The target is the ribosome-associated heat shock protein Hsp15 (HslR) from Maricaulaceae: MSDDAKDNAGVRIDIWLFRARFAKSRAVAAERIASGRIRLERQGQINPVRKPAQTVQPGDFLTLPLKSGPLRIEICALGTRRGPAAEAMALYRVVDIAGP

The starting nanobody, numbered sequentially along its chain like the target: QVQLQESGGGLVMTGGSLRLSCAVSGRTFDIITVAWFRQAPGKEREFVSGMNLFLGITYSADSVKDRFTISRDKTKNTVYLQMNSLKPEDTAVYYCAASEDHTFWYIDKESEYDYWGQGTQVTVSS

Structure prediction before any mutation:
């Protein structure tokens, strides 16, 4: 069992997307992550995310590829489960909705 | 479970307008995305317009985006499709569909929707 050296309050992005209802399962989340269309912004650096094991933490920004255009969100909490829609919506806040 | 009931279909002249309603009942608090699909006789069902109920984000097919508007009434758990400048090509059975998930760029894919209504007929005469 790993020690607390990795306890920066992060969680795998595939788990987080599932909890936040951006994918109906971790397998679907992993598929969407592998497409490389999700961007992670941390400390001013913006990079694509391709690995489902990439961790995310509060204060990170994600850019998600909606059909209507990119959606930029700030991660506010990691959650503990895939709960009801209102619980899932509390895990993030919308920062910017890019138009078409 | 979640139930969807469409209403508002009917016969209308070319150039006219109709407003379709989709009443959502049951466990409505878990529904995140609602969309309209349509199917003309002899054709495959196609996406018309969709809305993320929590984010307020909408997307419509190119063929209707200048004429159709999706909206919702939060107090009535009802989603609307306002159809203006109707053409004979818009004649179809219109279905309401709902998902418990955000859909990303798949808002236009039938496989993303868990619940479906029975449909309402729209007929546009010349």

All structures and binding outcomes here come from computer prediction, not laboratory measurement.

Does H102Q, in the binder's CDR3, do anything to binding? Yes, it is predicted to strengthen it. Histidine packs against the target's R21 and F22, hydrogen-bonds to Y92 and pairs backbones with R21. Glutamine keeps all that, adds a hydrogen bond to the A20 backbone and packs against M89 and Y92. The flexible amide seems a better fit, although the binder's F104 loses a backbone bond to the target's K67. This design becomes the incumbent, the one later trials build on.

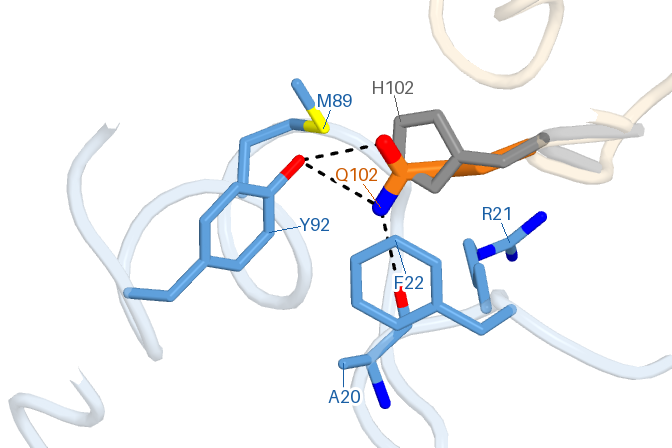
H102Q near A20, R21, F22, M89 and Y92, with the old side chain gray, the new one orange and target residues blue. In every panel, a dashed line is a polar contact in that particular model; only those that persist from model to model count as bonds in the text.

How does I32L, in CDR1, look for binding? Poor: predicted binding deteriorates. Isoleucine rests on the target's R21 and A85, while leucine finds no lasting contact. Nearby contacts reshuffle, and the binder's D30 loses its salt bridge to R21. The two side chains are isomers, so shape probably matters here. I32 stays.

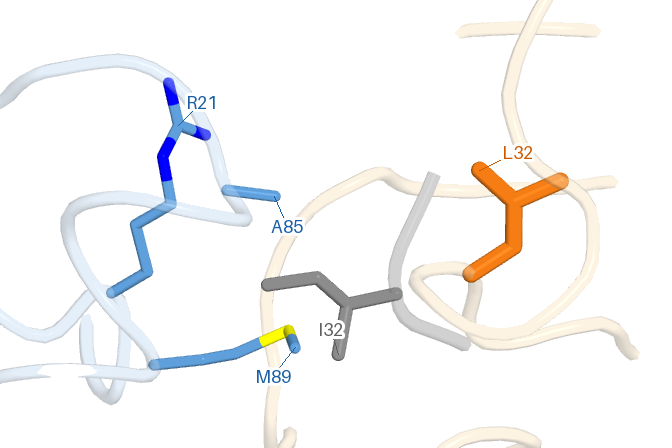
I32L with the target's R21, A85 and M89.

Would S99N and F104Y together, both in CDR3, leave binding unaffected? No, it is predicted to drop. Either residue at 99 only grazes the target's K24. F104 lies against the target's F22, L66 and L71, and tyrosine keeps only L66, though it regains the backbone bond to K67. A hydroxyl may sit badly in this greasy patch, but the trial cannot separate the substitutions. Neither is kept.

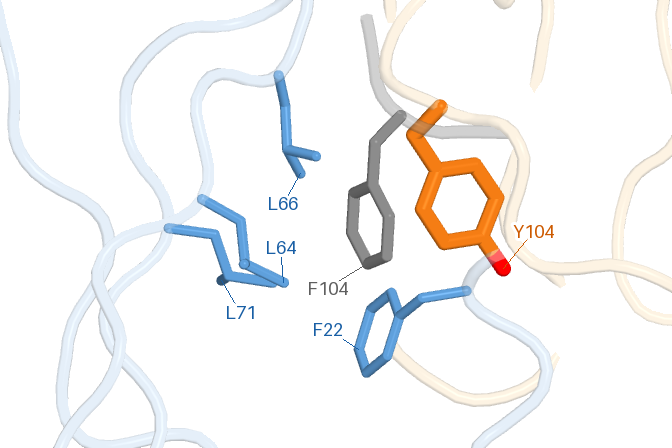
F104Y with the target's F22, L64, L66 and L71.

Is the binder improved by D101Y in CDR3? It appears not; predicted binding barely changes. Aspartate packs against the target's K24, while tyrosine spreads across R21, A23, K24 and R82 and hydrogen-bonds to R82. Meanwhile the binder's Q102 loses its packing against M89 and Y92, so gains and losses may cancel. D101 remains.

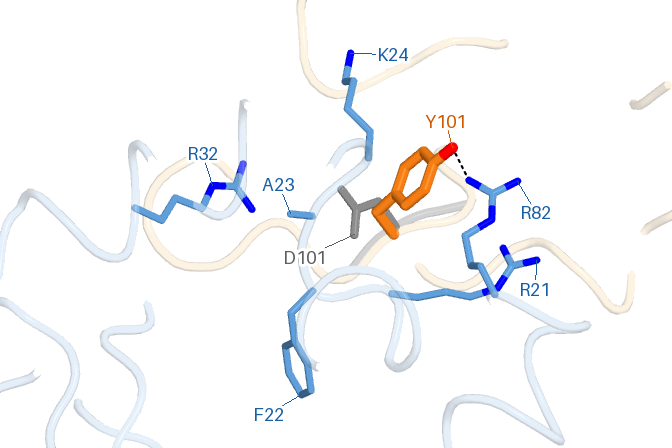
D101Y with the target's R21, A23, K24 and R82.

Before F54Y goes on an order sheet, does it hurt binding? No, the prediction is essentially neutral. This CDR2 phenylalanine leans on the target's helical residues A85 and M89. Tyrosine does too and also reaches A86, but its hydroxyl finds no hydrogen-bond partner on the target. The incumbent stands.

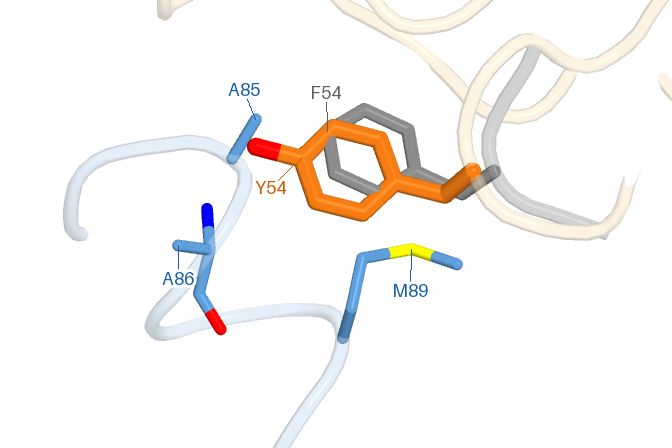
F54Y with the target's A85, A86 and M89.

Do D30N in CDR1 and W105E in CDR3 leave binding intact? Yes, and they are predicted to improve it. W105 packs against the target's R32, R37, I38 and P65. Glutamate covers less ground but forms a salt bridge with R37 and pairs backbones with P65, and an acid plausibly suits this arginine-lined spot.

At 30, asparagine trades a salt bridge with the target's R21 and a bond to the A85 backbone for packing and a hydrogen bond with R21. The binder's E100 now bridges to R21, and its F29 settles against P84 and bonds to the A85 backbone. The credit belongs to the pair, and both enter the incumbent.

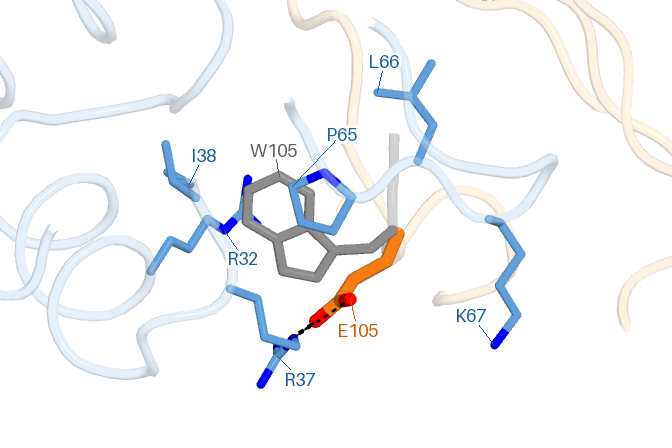
W105E with the target's R32, R37, I38 and P65.

Do I32R in CDR1 and Y106H in CDR3 do anything to binding? Yes, they weaken it sharply in the prediction. Arginine at binder position 32 touches the target's A85 and M89 but leaves R21, perhaps repelled by the like charge. The binder's F29 loses its contacts, and N30 its hydrogen bond. Histidine at 106 still packs against the target's R32 and swaps tyrosine's hydrogen bond to R37 for one to R32. Either substitution could contribute, and both are dropped.

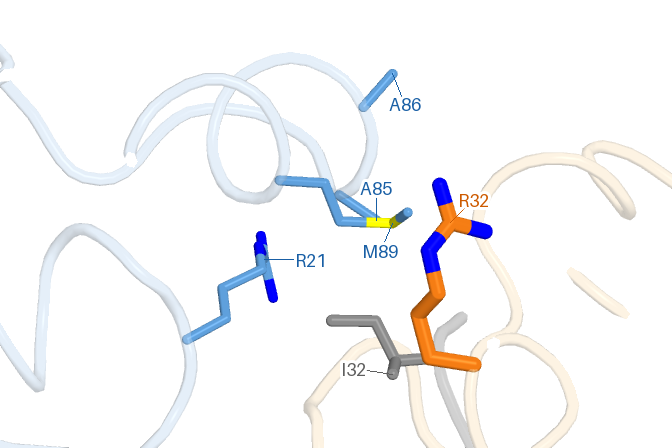
The binder's I32R with the target's R21, A85 and M89.

How does F104L, in CDR3, look for binding? Promising: predicted binding improves. Phenylalanine in the incumbent touches the target's F22, L64 and L66, and leucine keeps F22 and L64 while the binder's E105 picks up L66. A smaller side chain that is still hydrophobic may let the loop seat more comfortably. L104 joins the incumbent.

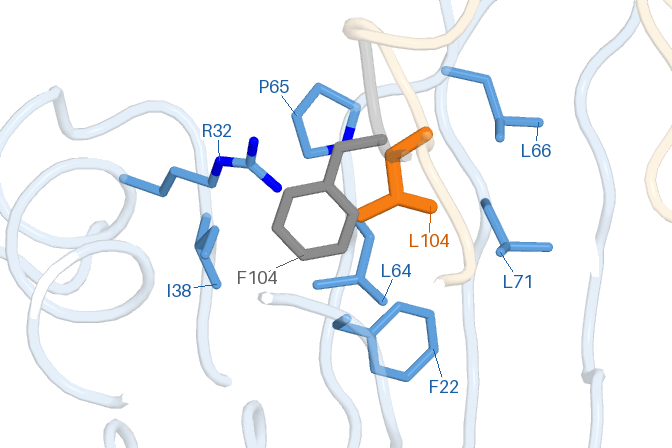
F104L with the target's F22, L64 and L66.

Is it true that I57Y, in CDR2, would leave binding unaffected? Yes, essentially, as predicted. Tyrosine preserves isoleucine's packing on the target's L66 and I97 and adds hydrogen bonds to the backbone of K67 and S68. Possibly offsetting this, the binder's F54 slips off A86 and its L55 off V94. I57 stays.

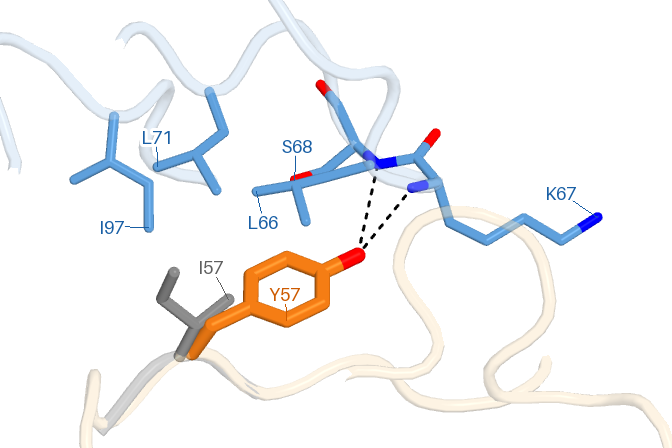
I57Y with the target's L66, K67, S68 and I97.

Is the binder improved by S111Y in CDR3? It appears not; the prediction hardly moves. Serine only brushes the target's K24, and tyrosine only brushes K24 and R32. The position seems too peripheral for a ring to matter, and serine is retained.

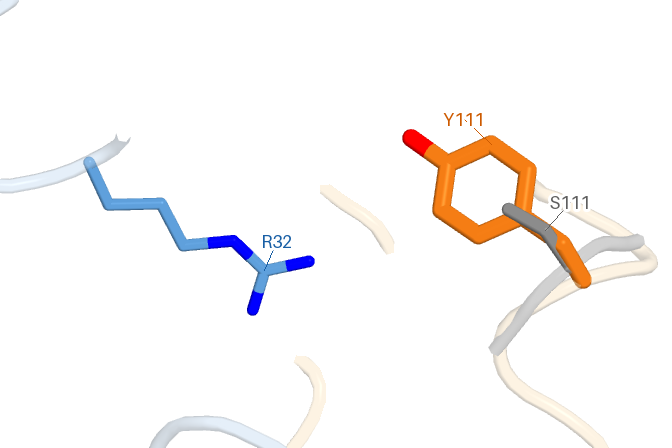
S111Y with the target's R32.

Before anyone orders I32T in CDR1 with E105W in CDR3, do they hurt binding? Yes, predicted binding suffers badly. Threonine keeps the target's A85 but loses R21, and the binder's E100 loses its salt bridge to that arginine. The restored tryptophan packs widely, against the target's R32, I38, L64, P65 and L66, yet forfeits the R37 salt bridge and the P65 backbone bond. Broad packing apparently cannot cover these losses, though the blame cannot be divided. The incumbent holds.

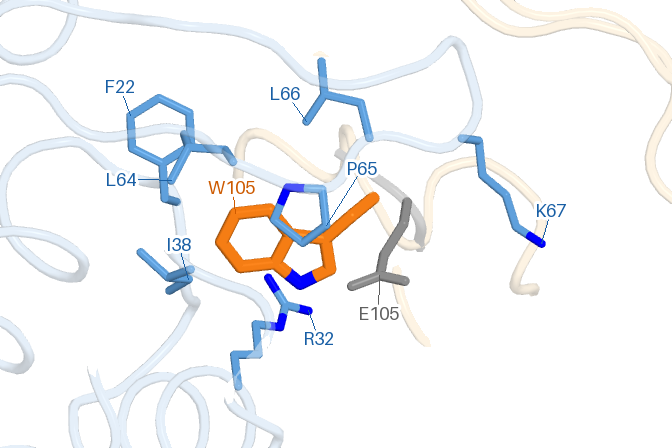
E105W with the target's R32, I38, L64, P65 and L66.

Does D101K, in CDR3, leave binding intact? No, it severely impairs predicted binding. In the incumbent, aspartate packs against the target's R21 and K24 and forms salt bridges with K24 and R82. The lysine variant cannot be placed reliably, so its contacts are unknown. Since uncharged tyrosine was tolerated earlier, the likely problem is putting a positive charge among three others. D101 is kept.

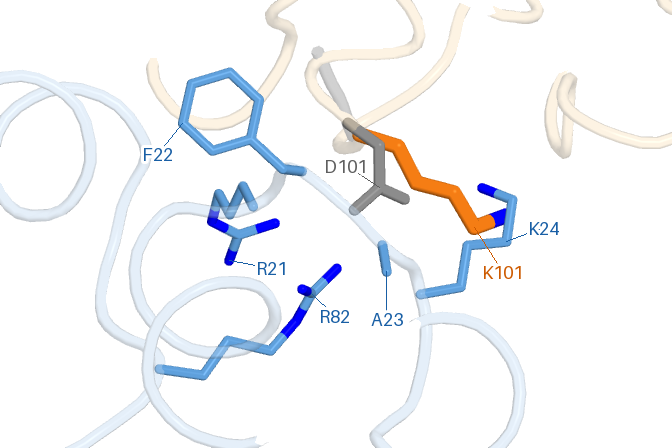
D101K laid onto the earlier design's pose, with the target's R21, K24 and R82.

Do Q102H and L104D, both in CDR3, do anything to binding? Yes, they are predicted to weaken it greatly. Returning to histidine gives up the bond to the target's A20 backbone and the packing against Y92. Aspartate leaves F22 and L64 and touches only L66, while the binder's N30 lets go of R21. Histidine already fared worse in the first trial, and a charge in a hydrophobic patch probably adds to the cost. Neither is carried forward.

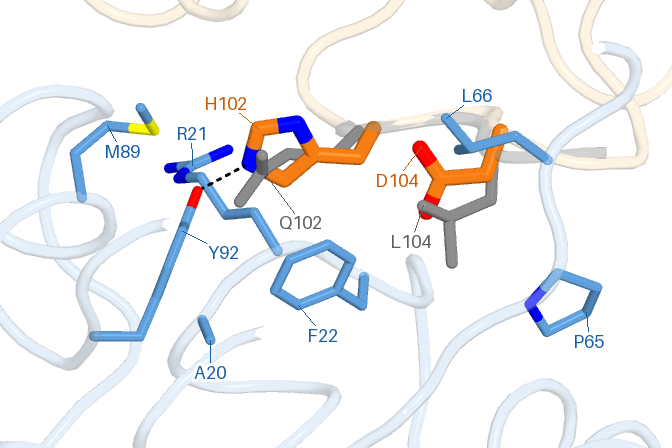
Q102H and L104D with the target's A20, R21, F22, L66 and Y92.

How does Y59W, in CDR2, look for binding? Unremarkable, with predicted binding about the same. Tyrosine lies against the target's K67, and tryptophan extends to S68 as well, while the binder's D101 exchanges its K24 salt bridge for a bond to that residue's backbone. Either ring seems adequate, and Y59 stays.

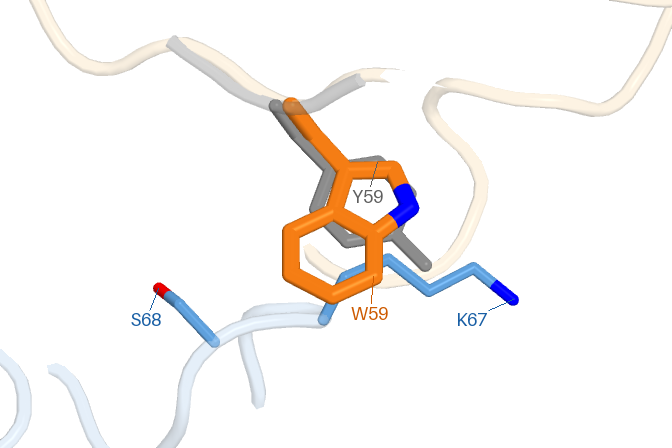
Y59W with the target's K67 and S68.

Would F54Y in CDR2 with S111M in CDR3 leave binding unaffected? Yes, the prediction is essentially unchanged. Tyrosine keeps the target's A85 and M89 but this time misses A86, which phenylalanine now reaches. Methionine, like serine, only skims K24. This agrees with the earlier trials at both positions, and neither substitution is adopted.

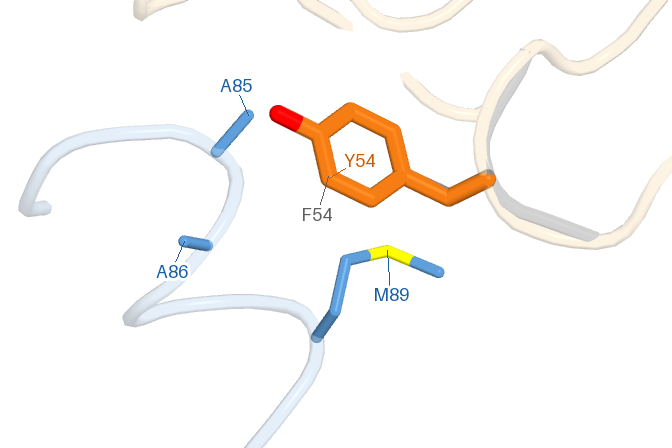
F54Y with the target's A85, A86 and M89.

Is the binder improved by F29Y in CDR1? It appears not; predicted binding stays level. Both rings pack against the target's P84, and both residues pair backbones with A85, interactions that need no hydroxyl. F29 remains.

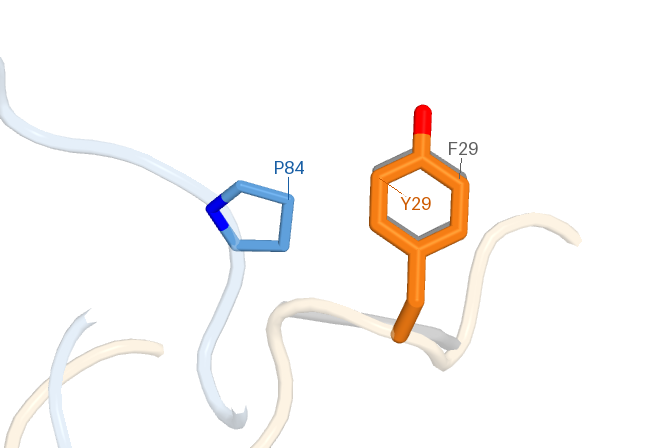
F29Y with the target's P84.

The best design overall carries D30N, H102Q, F104L and W105E, and is predicted to bind far better than the start, with a confidently modelled interface. Its sequence is: QVQLQESGGGLVMTGGSLRLSCAVSGRTFNIITVAWFRQAPGKEREFVSGMNLFLGITYSADSVKDRFTISRDKTKNTVYLQMNSLKPEDTAVYYCAASEDQTLEYIDKESEYDYWGQGTQVTVSS

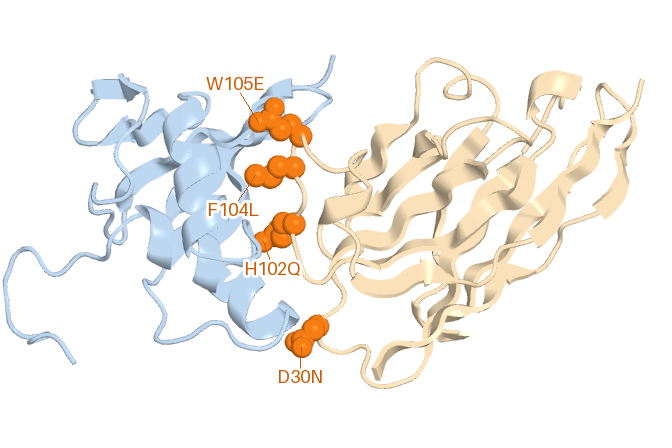
The whole final complex, with the target pale blue, the binder pale orange and the side chains that differ from the start as orange spheres.

For this target, the predictions favor a binder that meets basic residues with acids and fits the hydrophobic patches between them closely. CDR3 carries most of the interface. Glutamine suits 102, bonding to the target's A20, R21 and Y92, and a compact hydrophobe, leucine, suits 104 against F22 and L64. The binder's acids pair up with the target's bases: E100 with R21, D101 with K24 and R82, E105 with R37, D108 with K67, E112 with R32 and D114 with K24. Of these, only 101 and 105 were varied.

In CDR1, the predictions favor isoleucine at 32 against the target's R21 and A85, and asparagine at 30, though only as tested alongside E105. Binder positions 29, 54 and 59 accept either aromatic tried, 57 takes isoleucine or tyrosine, and 111 seems indifferent, so extra bulk at these sites buys little. They argue against a positive charge at 101 and against replacing I32, and, less firmly because the evidence comes from paired substitutions, against polar or charged side chains at 104.